The target is a bAvd-like domain-containing protein from Eubacteriales.

Target sequence: MQQEKFKVIGYIRNLINNVDKNLENFPKKDIEIKNRIRNSSYDLLELAYEANTTEDDGIKISIINKCIAKAKIIDFLVNLSYEKQIINNKRYIKFGESIDEIIKYLVGWKKSIKNQ

Starting antibody Fv, with VH and VL each numbered sequentially: VH: QVQLVQSGAEVKKPGSSVKVSCKASGGTFRLLSISWVRQAPGQGLEWMGWILAFDGTTNYAQKFQGRVIITADESSNTAYMELNSLKSEDTAVYYCAKKRRIRYDDSGSTSSVAWGIWGQGTMVTVSS VL: DIVLTQTPLSLPVSLGDQASISCRSSQSLLDDDDFILRHWYLQKPGQSPKLLIYKASNRLSGVPDRFSGSGSGTDFTLKISRVEAEDLGVYFCSQLGDDGIETFGAGTKLELK

The two are predicted to dock like this:
Amino acid sequence: MQQEKFKVIGYIRNLINNVDKNLENFPKKDIEIKNRIRNSSYDLLELAYEANTTEDDGIKISIINKCIAKAKIIDFLVNLSYEKQIINNKRYIKFGESIDEIIKYLVGWKKSIKNQ
Amino acid sequence: QVQLVQSGAEVKKPGSSVKVSCKASGGTFRLLSISWVRQAPGQGLEWMGWILAFDGTTNYAQKFQGRVIITADESSNTAYMELNSLKSEDTAVYYCAKKRRIRYDDSGSTSSVAWGIWGQGTMVTVSS
Amino acid sequence: DIVLTQTPLSLPVSLGDQASISCRSSQSLLDDDDFILRHWYLQKPGQSPKLLIYKASNRLSGVPDRFSGSGSGTDFTLKISRVEAEDLGVYFCSQLGDDGIETFGAGTKLELK
Repeated sequence: MQQEKFKVIGYIRNLINNVDKNLENFPKKDIEIKNRIRNSSYDLLELAYEANTTEDDGIKISIINKCIAKAKIIDFLVNLSYEKQIINNKRYIKFGESIDEIIKYLVGWKKSIKNQ
Repeated sequence: QVQLVQSGAEVKKPGSSVKVSCKASGGTFRLLSISWVRQAPGQGLEWMGWILAFDGTTNYAQKFQGRVIITADESSNTAYMELNSLKSEDTAVYYCAKKRRIRYDDSGSTSSVAWGIWGQGTMVTVSS
Repeated sequence: DIVLTQTPLSLPVSLGDQASISCRSSQSLLDDDDFILRHWYLQKPGQSPKLLIYKASNRLSGVPDRFSGSGSGTDFTLKISRVEAEDLGVYFCSQLGDDGIETFGAGTKLELK
């Protein structure tokens, strides 16, 4: 069963769409934060596809760990944006939920491989 | 997890000033926001203001505008609240608090944020 | 200014009673771009306030299921189905705005008759 990997890829694609739609109005001085959130979300999807196409379980697990690390840096940058008052409560909470779901399914995907 | 430890109790005369400290441990201080809330004896909670440790940006309650100064010192991981021109009605316990993100988990809980991590409080008594 | 009107201010109970505490905000939740977070805190004697209920109806992990929150529009309510001795103290409703400002109700002292 590969239900976790299908869900995680879908959630990552939704995150990218939400970043594109909802990270507006960054001050010029903070635009690099916005760019890093966007680029990191692209990197996350790329890593998830790489894990999905990798047959060696050890390598696949290593790539999934990189996905988790990338999701955590996105979470950090979202938190920084909130603490700087760039994004509001709604954006912060919605992005936080999206990132938490991604990490949940990445961990589930890793566990499913280890149990094979 | 971030912990907040405040300075000890103070007794002050009317017209003087008090500066209460709030030392943060755990986490990265520059990424914290610190709120100050006071509670007069037998009374409710009264928000005074907050500071972003990142750049020192503050927001003060209108009631305290002009009397309160909130600062942050990254080198000591400490936020300060200074209240000037003290009056007897400023007798209160003063709390610092940090925003807490509430995470989604497998129990179906939704995500949120609140000022959910509090220091132990500092009693300030203003008497002549 | 935003005002939270909390009722009652004092709530004497016997252990095992149901308790209900209401809070009304002067600010509406009808603006789709405003995300106003409504919380409940318990302050036990000699302690700092502790978060119980977040976003009106969600229990923080570790809070007993005898606590429930509900609310819509400007009104939100905390209920305790069976009061225990550890539940005694002062309950505060709160509202946290996008600007980081938290407004508190005046408090409800839950105390033994």

All structures and outcomes are computed, so statements about binding describe the predicted quality of an interface and rest on no experiment.

## Trial 1: VH 112 and VL 97

VH serine 112 is changed to isoleucine and VL glycine 97 to glutamine. The serine, in CDR-H3, grazes target Ile93, while the glycine, in CDR-L3, hydrogen-bonds through its backbone to target Asn89.

The variant is predicted to bind worse, and the starting design remains the incumbent. No reliable pose emerges. Crowding by either larger side chain is plausible, but their effects cannot be separated.

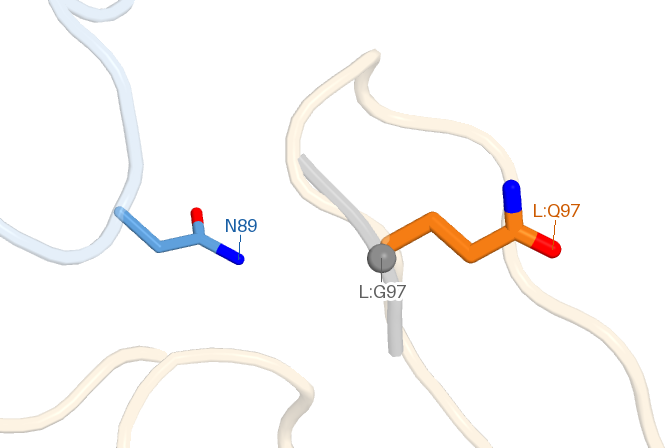
VL glycine 97 to glutamine beside target Asn89, with the old residue gray, the new one orange and the target blue. Here and below, any dashes link polar atoms that lie close in one sampled model; only those that persist from model to model count as bonds in the text.

## Trial 2: VH 111 and VL 37

VH serine 111, whose backbone bonds to target Glu97, becomes lysine. VL leucine 37, which rests against target Asn89 and Ile93, becomes asparagine.

The pair scores far below the incumbent and cannot be placed with confidence. Introducing a charge and an amide near the nonpolar target Ile93 may be costly.

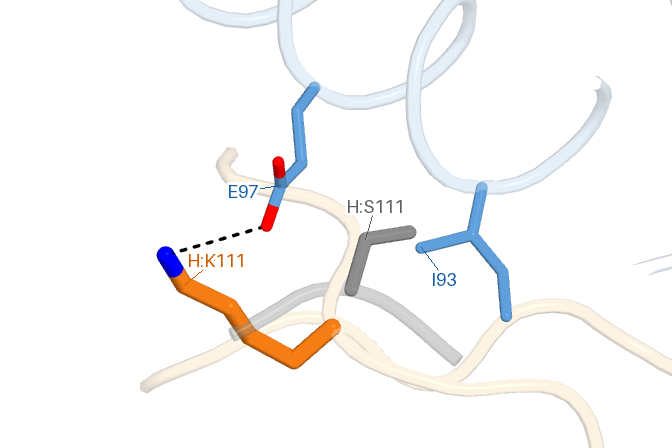
VH serine 111 to lysine, with target Ile93 and Glu97.

## Trial 3: VH 106 and VL 35

The substitutions are VH aspartate 106 to glutamate and VL phenylalanine 35 to valine. The aspartate has no persistent partner, whereas the CDR-L1 ring lies against target Lys90.

The changes are predicted to be tolerated, without gain, and are not kept. Valine still meets target Lys90 and adds a backbone hydrogen bond to Asn89, suggesting that a smaller nonpolar residue suffices.

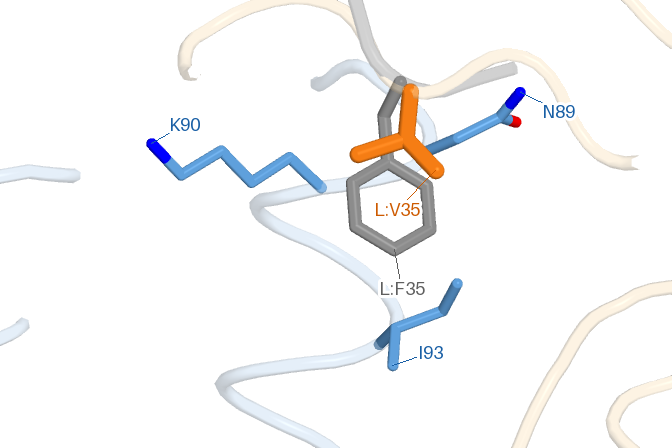
VL phenylalanine 35 to valine, with target Asn89, Lys90 and Ile93.

## Trial 4: VH 104, VL 37 and VL 99

This trial changes VH tyrosine 104 to methionine, VL leucine 37 to phenylalanine and VL aspartate 99 to glutamate. On the target, the tyrosine contacts Asp100 and Glu101, the leucine covers Asn89 and Ile93, and the aspartate brushes Gln85.

The variant scores about level with the incumbent, which stays. Methionine loses the tyrosine's backbone bond to target Asp100 but lies against Glu97 and Glu101. The other replacements preserve both chemical character and partners, which may explain the tolerance.

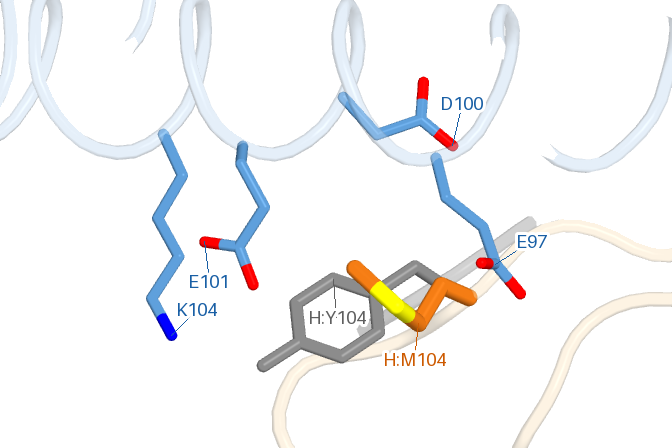
VH tyrosine 104 to methionine, with target Glu97, Asp100 and Glu101.

## Trial 5: VH 111 and VL 100

VH serine 111, backbone-bonded to target Glu97, becomes isoleucine, and VL glycine 100, which has no stable contact, becomes asparagine.

This design is predicted to bind more tightly and becomes the incumbent. Isoleucine keeps the backbone bond and packs against target Ile93, Gly96 and Glu97, while asparagine hydrogen-bonds to target Gln85 and Asn89. VL Lys55 also gains a salt bridge to target Glu97. A helical glycine leaves a hollow that isoleucine could fill, though either substitution may supply the benefit.

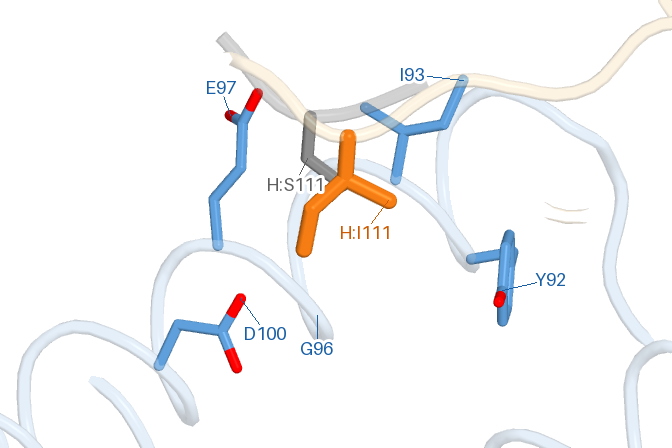
VH serine 111 to isoleucine, with target Tyr92, Ile93, Gly96 and Glu97.

## Trial 6: VH 31 and VH 52

VH leucine 31, in CDR-H1, is changed to valine and VH leucine 52, in CDR-H2, to lysine. The former skims target Leu80 and Glu83, and the latter sits against target Gln85.

The combination is predicted to be advantageous and is carried forward. Valine only brushes target Glu83, and lysine retains the Gln85 contact, so local packing explains little. A new salt bridge from VH Lys98 to target Glu83 may contribute.

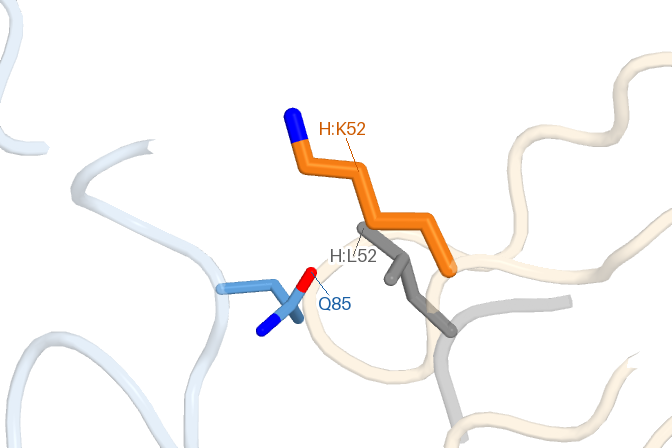
VH leucine 52 to lysine beside target Gln85, with the old binder laid onto the new pose.

## Trial 7: VL 33 and VL 35

VL aspartate 33, which lacks a steady partner, becomes valine. VL phenylalanine 35, now against target Lys90 and Ile93, becomes tryptophan.

The result is a much poorer predicted binder and is discarded. Tryptophan contacts target Asn89 and Lys90 but no longer packs against Ile93, and VL Asp98 loses its bond to the target Lys90 backbone. The larger ring may disturb this patch, although removing the aspartate could also matter.

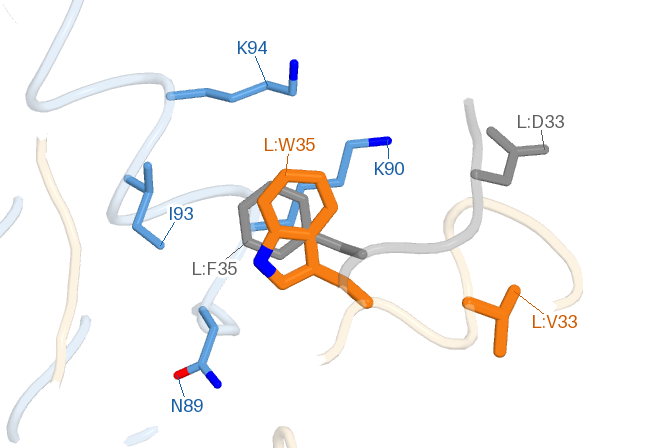
VL phenylalanine 35 to tryptophan and aspartate 33 to valine, with target Asn89, Lys90 and Ile93.

## Trial 8: VH 50, 101 and 113

VH tryptophan 50 is changed to threonine, arginine 101 to glutamate and valine 113 to histidine. On the target, the tryptophan contacts Gln85 and the valine contacts Tyr82, Asn89 and Tyr92. The arginine lies against both tyrosines, hydrogen-bonds to Asn79 and forms a salt bridge with Glu83.

The set is predicted to be severely damaging and yields no dependable pose. Charge reversal beside target Glu83 is a likely contributor, possibly compounded by altered packing.

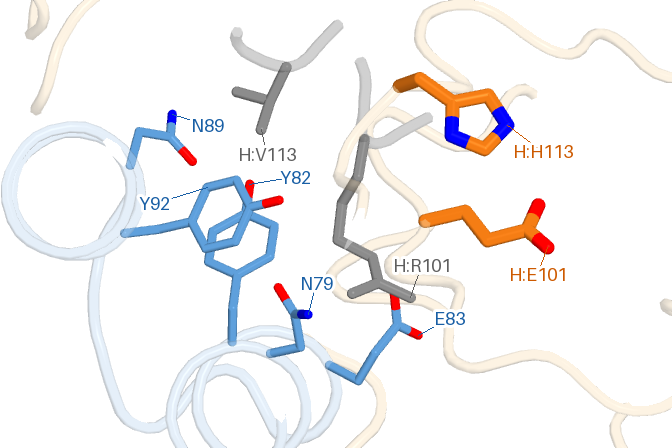
VH arginine 101 to glutamate and valine 113 to histidine, laid onto the earlier pose, with target Tyr82, Glu83 and Tyr92.

## Trial 9: VH 101, VH 103 and VL 32

VH arginine 101 becomes threonine, VH arginine 103 becomes tyrosine and VL aspartate 32 becomes glutamine. The first arginine pairs with target Glu83, the second with Asp75 and Asp100, and the aspartate grazes target Lys90.

The variant scores far below the incumbent, with its placement unresolved. CDR-H3 probably suffers from losing the positive charges that complement this acidic surface.

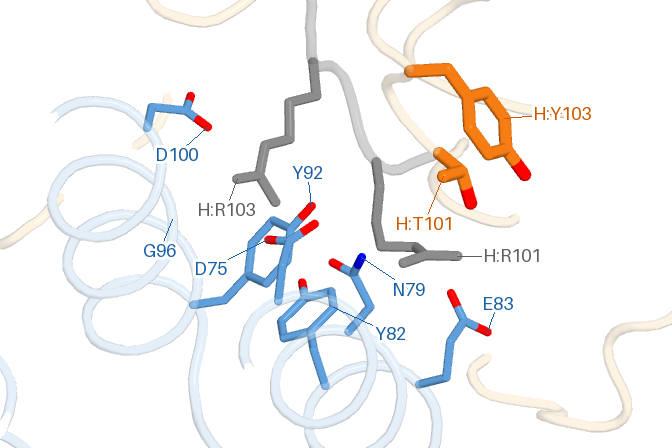
VH arginine 101 to threonine and arginine 103 to tyrosine, laid onto the earlier pose, with target Asp75, Glu83 and Asp100.

## Trial 10: VH 112 and VL 37

The substitutions are VH serine 112 to leucine and VL leucine 37 to tyrosine. The serine lightly touches target Tyr92 and Ile93, and the VL leucine rests on Ile93.

Binding is predicted to be much weaker, and no trustworthy pose is found. Since phenylalanine is tolerated at VL 37 in trial 4, bulk at VH 112 is the likelier cause, though the tyrosine hydroxyl is not excluded.

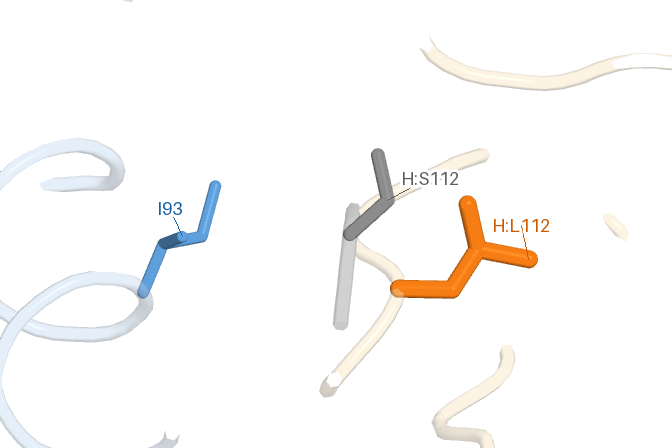
VH serine 112 to leucine, with target Ile93.

## Trial 11: VH 99, 111 and 113

VH lysine 99 is changed to leucine, isoleucine 111 to asparagine and valine 113 to proline. The lysine hydrogen-bonds to target Tyr82 and Gln85, the isoleucine covers the target helix around Gly96, and the valine meets target Tyr82, Asn89 and Tyr92.

The design is predicted to bind far worse, and its pose is uncertain. Lost hydrogen bonds, reduced nonpolar packing and a loop constrained by proline could each contribute.

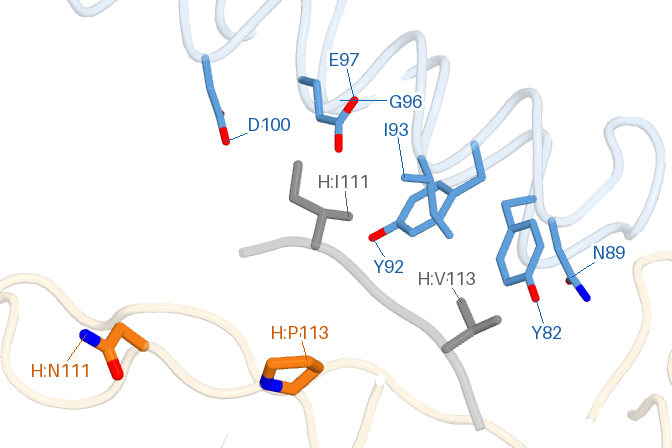
VH isoleucine 111 to asparagine and valine 113 to proline, laid onto the earlier pose, with target Tyr82, Tyr92, Ile93 and Gly96.

## Trial 12: VH 29 and VH 112

VH phenylalanine 29, without a lasting target contact, becomes isoleucine. VH serine 112, at the edge of target Tyr92 and Ile93, becomes tyrosine.

This pair scores far below the incumbent and has no reliable pose. Every enlargement of VH 112 accompanies a loss, suggesting limited room there, although none is tested alone.

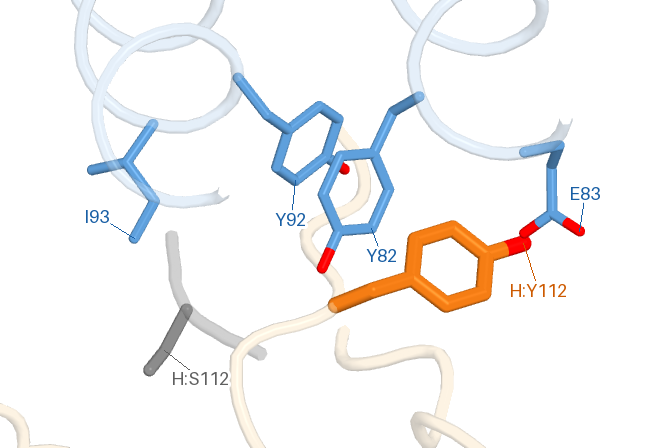
VH serine 112 to tyrosine, laid onto the earlier pose, with target Tyr82, Glu83, Tyr92 and Ile93.

## Trial 13: VH 31, 104 and 105

VH valine 31 is changed to phenylalanine, tyrosine 104 to lysine and aspartate 105 to threonine. The valine grazes target Glu83, the tyrosine hydrogen-bonds to target Asp100, and the aspartate has no regular partner.

The variant is a better predicted binder and replaces the incumbent. Phenylalanine packs against target Glu83, lysine makes no stable contact, and threonine brushes target Asp100. VH Ser109 now settles against target Glu97 and Asp100. Added packing and a more positive loop near these acids are both plausible reasons.

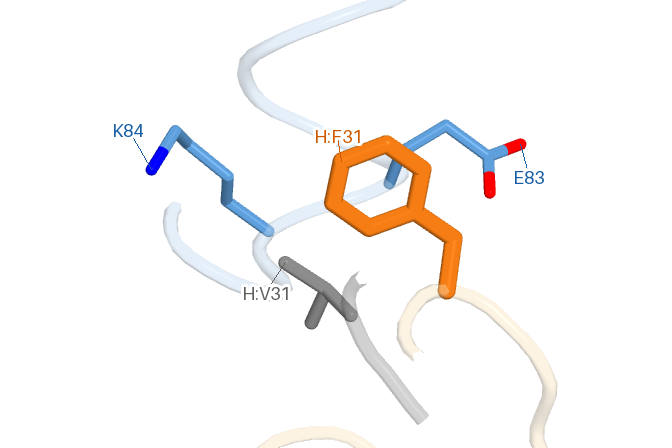
VH valine 31 to phenylalanine, with target Glu83 and Lys84.

## Trial 14: VL 30 and VL 97

VL leucine 30 and VL glycine 97 both become aspartate. Only the glycine has a steady contact, its backbone bond to target Asn89.

Predicted binding is essentially unchanged, and the incumbent stays. VL Asp30 finds no partner and VL Asp97 merely skims target Asn89, so neither the glycine nor its bond appears indispensable.

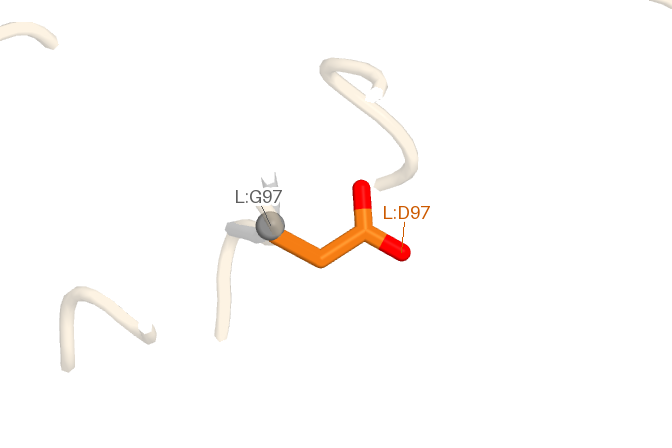
VL glycine 97 to aspartate, with no target residue close enough to draw.

## Trial 15: VH 31 and VH 101

VH phenylalanine 31 becomes tyrosine and VH arginine 101 becomes alanine. Both original residues contact target Glu83, and the arginine also engages Asn79, Tyr82 and Tyr92.

The pair is predicted to bind more weakly. Tyrosine keeps target Glu83 and adds Lys84, whereas alanine retains only Tyr92. The arginine's lost salt bridge and hydrogen bond are the likelier explanation.

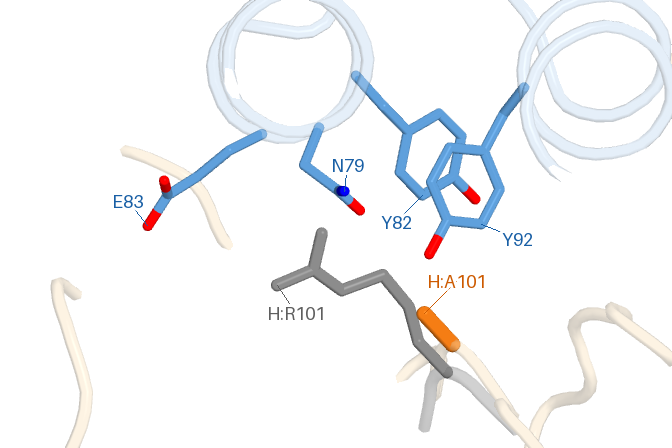
VH arginine 101 to alanine, with target Asn79, Tyr82, Glu83 and Tyr92.

## Trial 16: VH 101 and VH 115

VH arginine 101, with the same partners, is again changed to alanine. VH tryptophan 115, which has no consistent target contact, becomes leucine.

The variant scores below the incumbent. Alanine again reaches only target Tyr92, and a loss with two different companion substitutions strengthens the inference that the arginine matters.

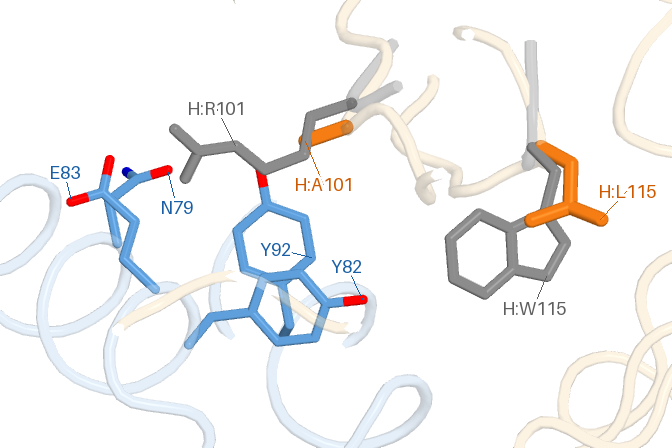
VH arginine 101 to alanine and tryptophan 115 to leucine, with target Asn79, Tyr82, Glu83 and Tyr92.

## The resulting design

The best design is that of trial 13, carrying VH Phe31, Lys52, Lys104, Thr105 and Ile111 together with VL Asn100. It is predicted to bind far better than the start, with moderate confidence in the modelled interface.

Final sequence: VH: QVQLVQSGAEVKKPGSSVKVSCKASGGTFRFLSISWVRQAPGQGLEWMGWIKAFDGTTNYAQKFQGRVIITADESSNTAYMELNSLKSEDTAVYYCAKKRRIRKTDSGSTISVAWGIWGQGTMVTVSS VL: DIVLTQTPLSLPVSLGDQASISCRSSQSLLDDDDFILRHWYLQKPGQSPKLLIYKASNRLSGVPDRFSGSGSGTDFTLKISRVEAEDLGVYFCSQLGDDNIETFGAGTKLELK

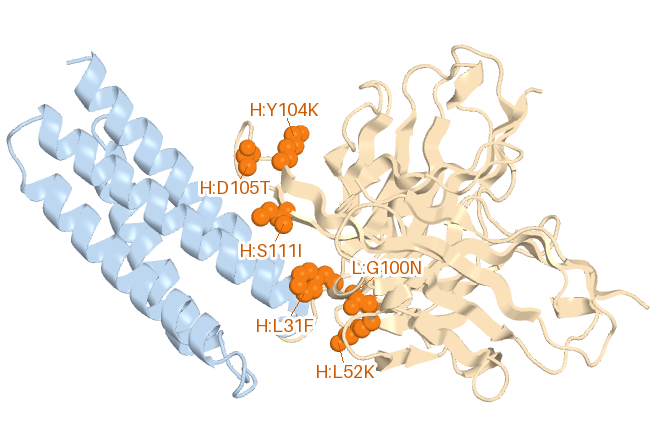
The final complex, with the target pale blue, the binder pale orange and side chains that differ from the start as orange spheres.

The predictions favor a CDR-H3 that combines positive charge with compact nonpolar packing. VH Arg101 and Arg103 pair with target Glu83, Asp75 and Asp100, while VH Lys99 hydrogen-bonds to target Tyr82. Branched hydrophobic residues at VH 111 and 113 cover target Tyr82, Tyr92, Ile93 and Gly96. Around this core, the favored design places a ring at VH 31, moderately sized nonpolar residues at VL 35 and 37, an amide at VL 100 for target Asn89, and VL Lys55 opposite target Glu97.

The predictions disfavor removing the CDR-H3 arginines and enlarging VH Ser112, and more tentatively lysine or asparagine at VH 111, histidine or proline at VH 113, and tryptophan at VL 35. Because every trial combines substitutions, each of these preferences remains an inference.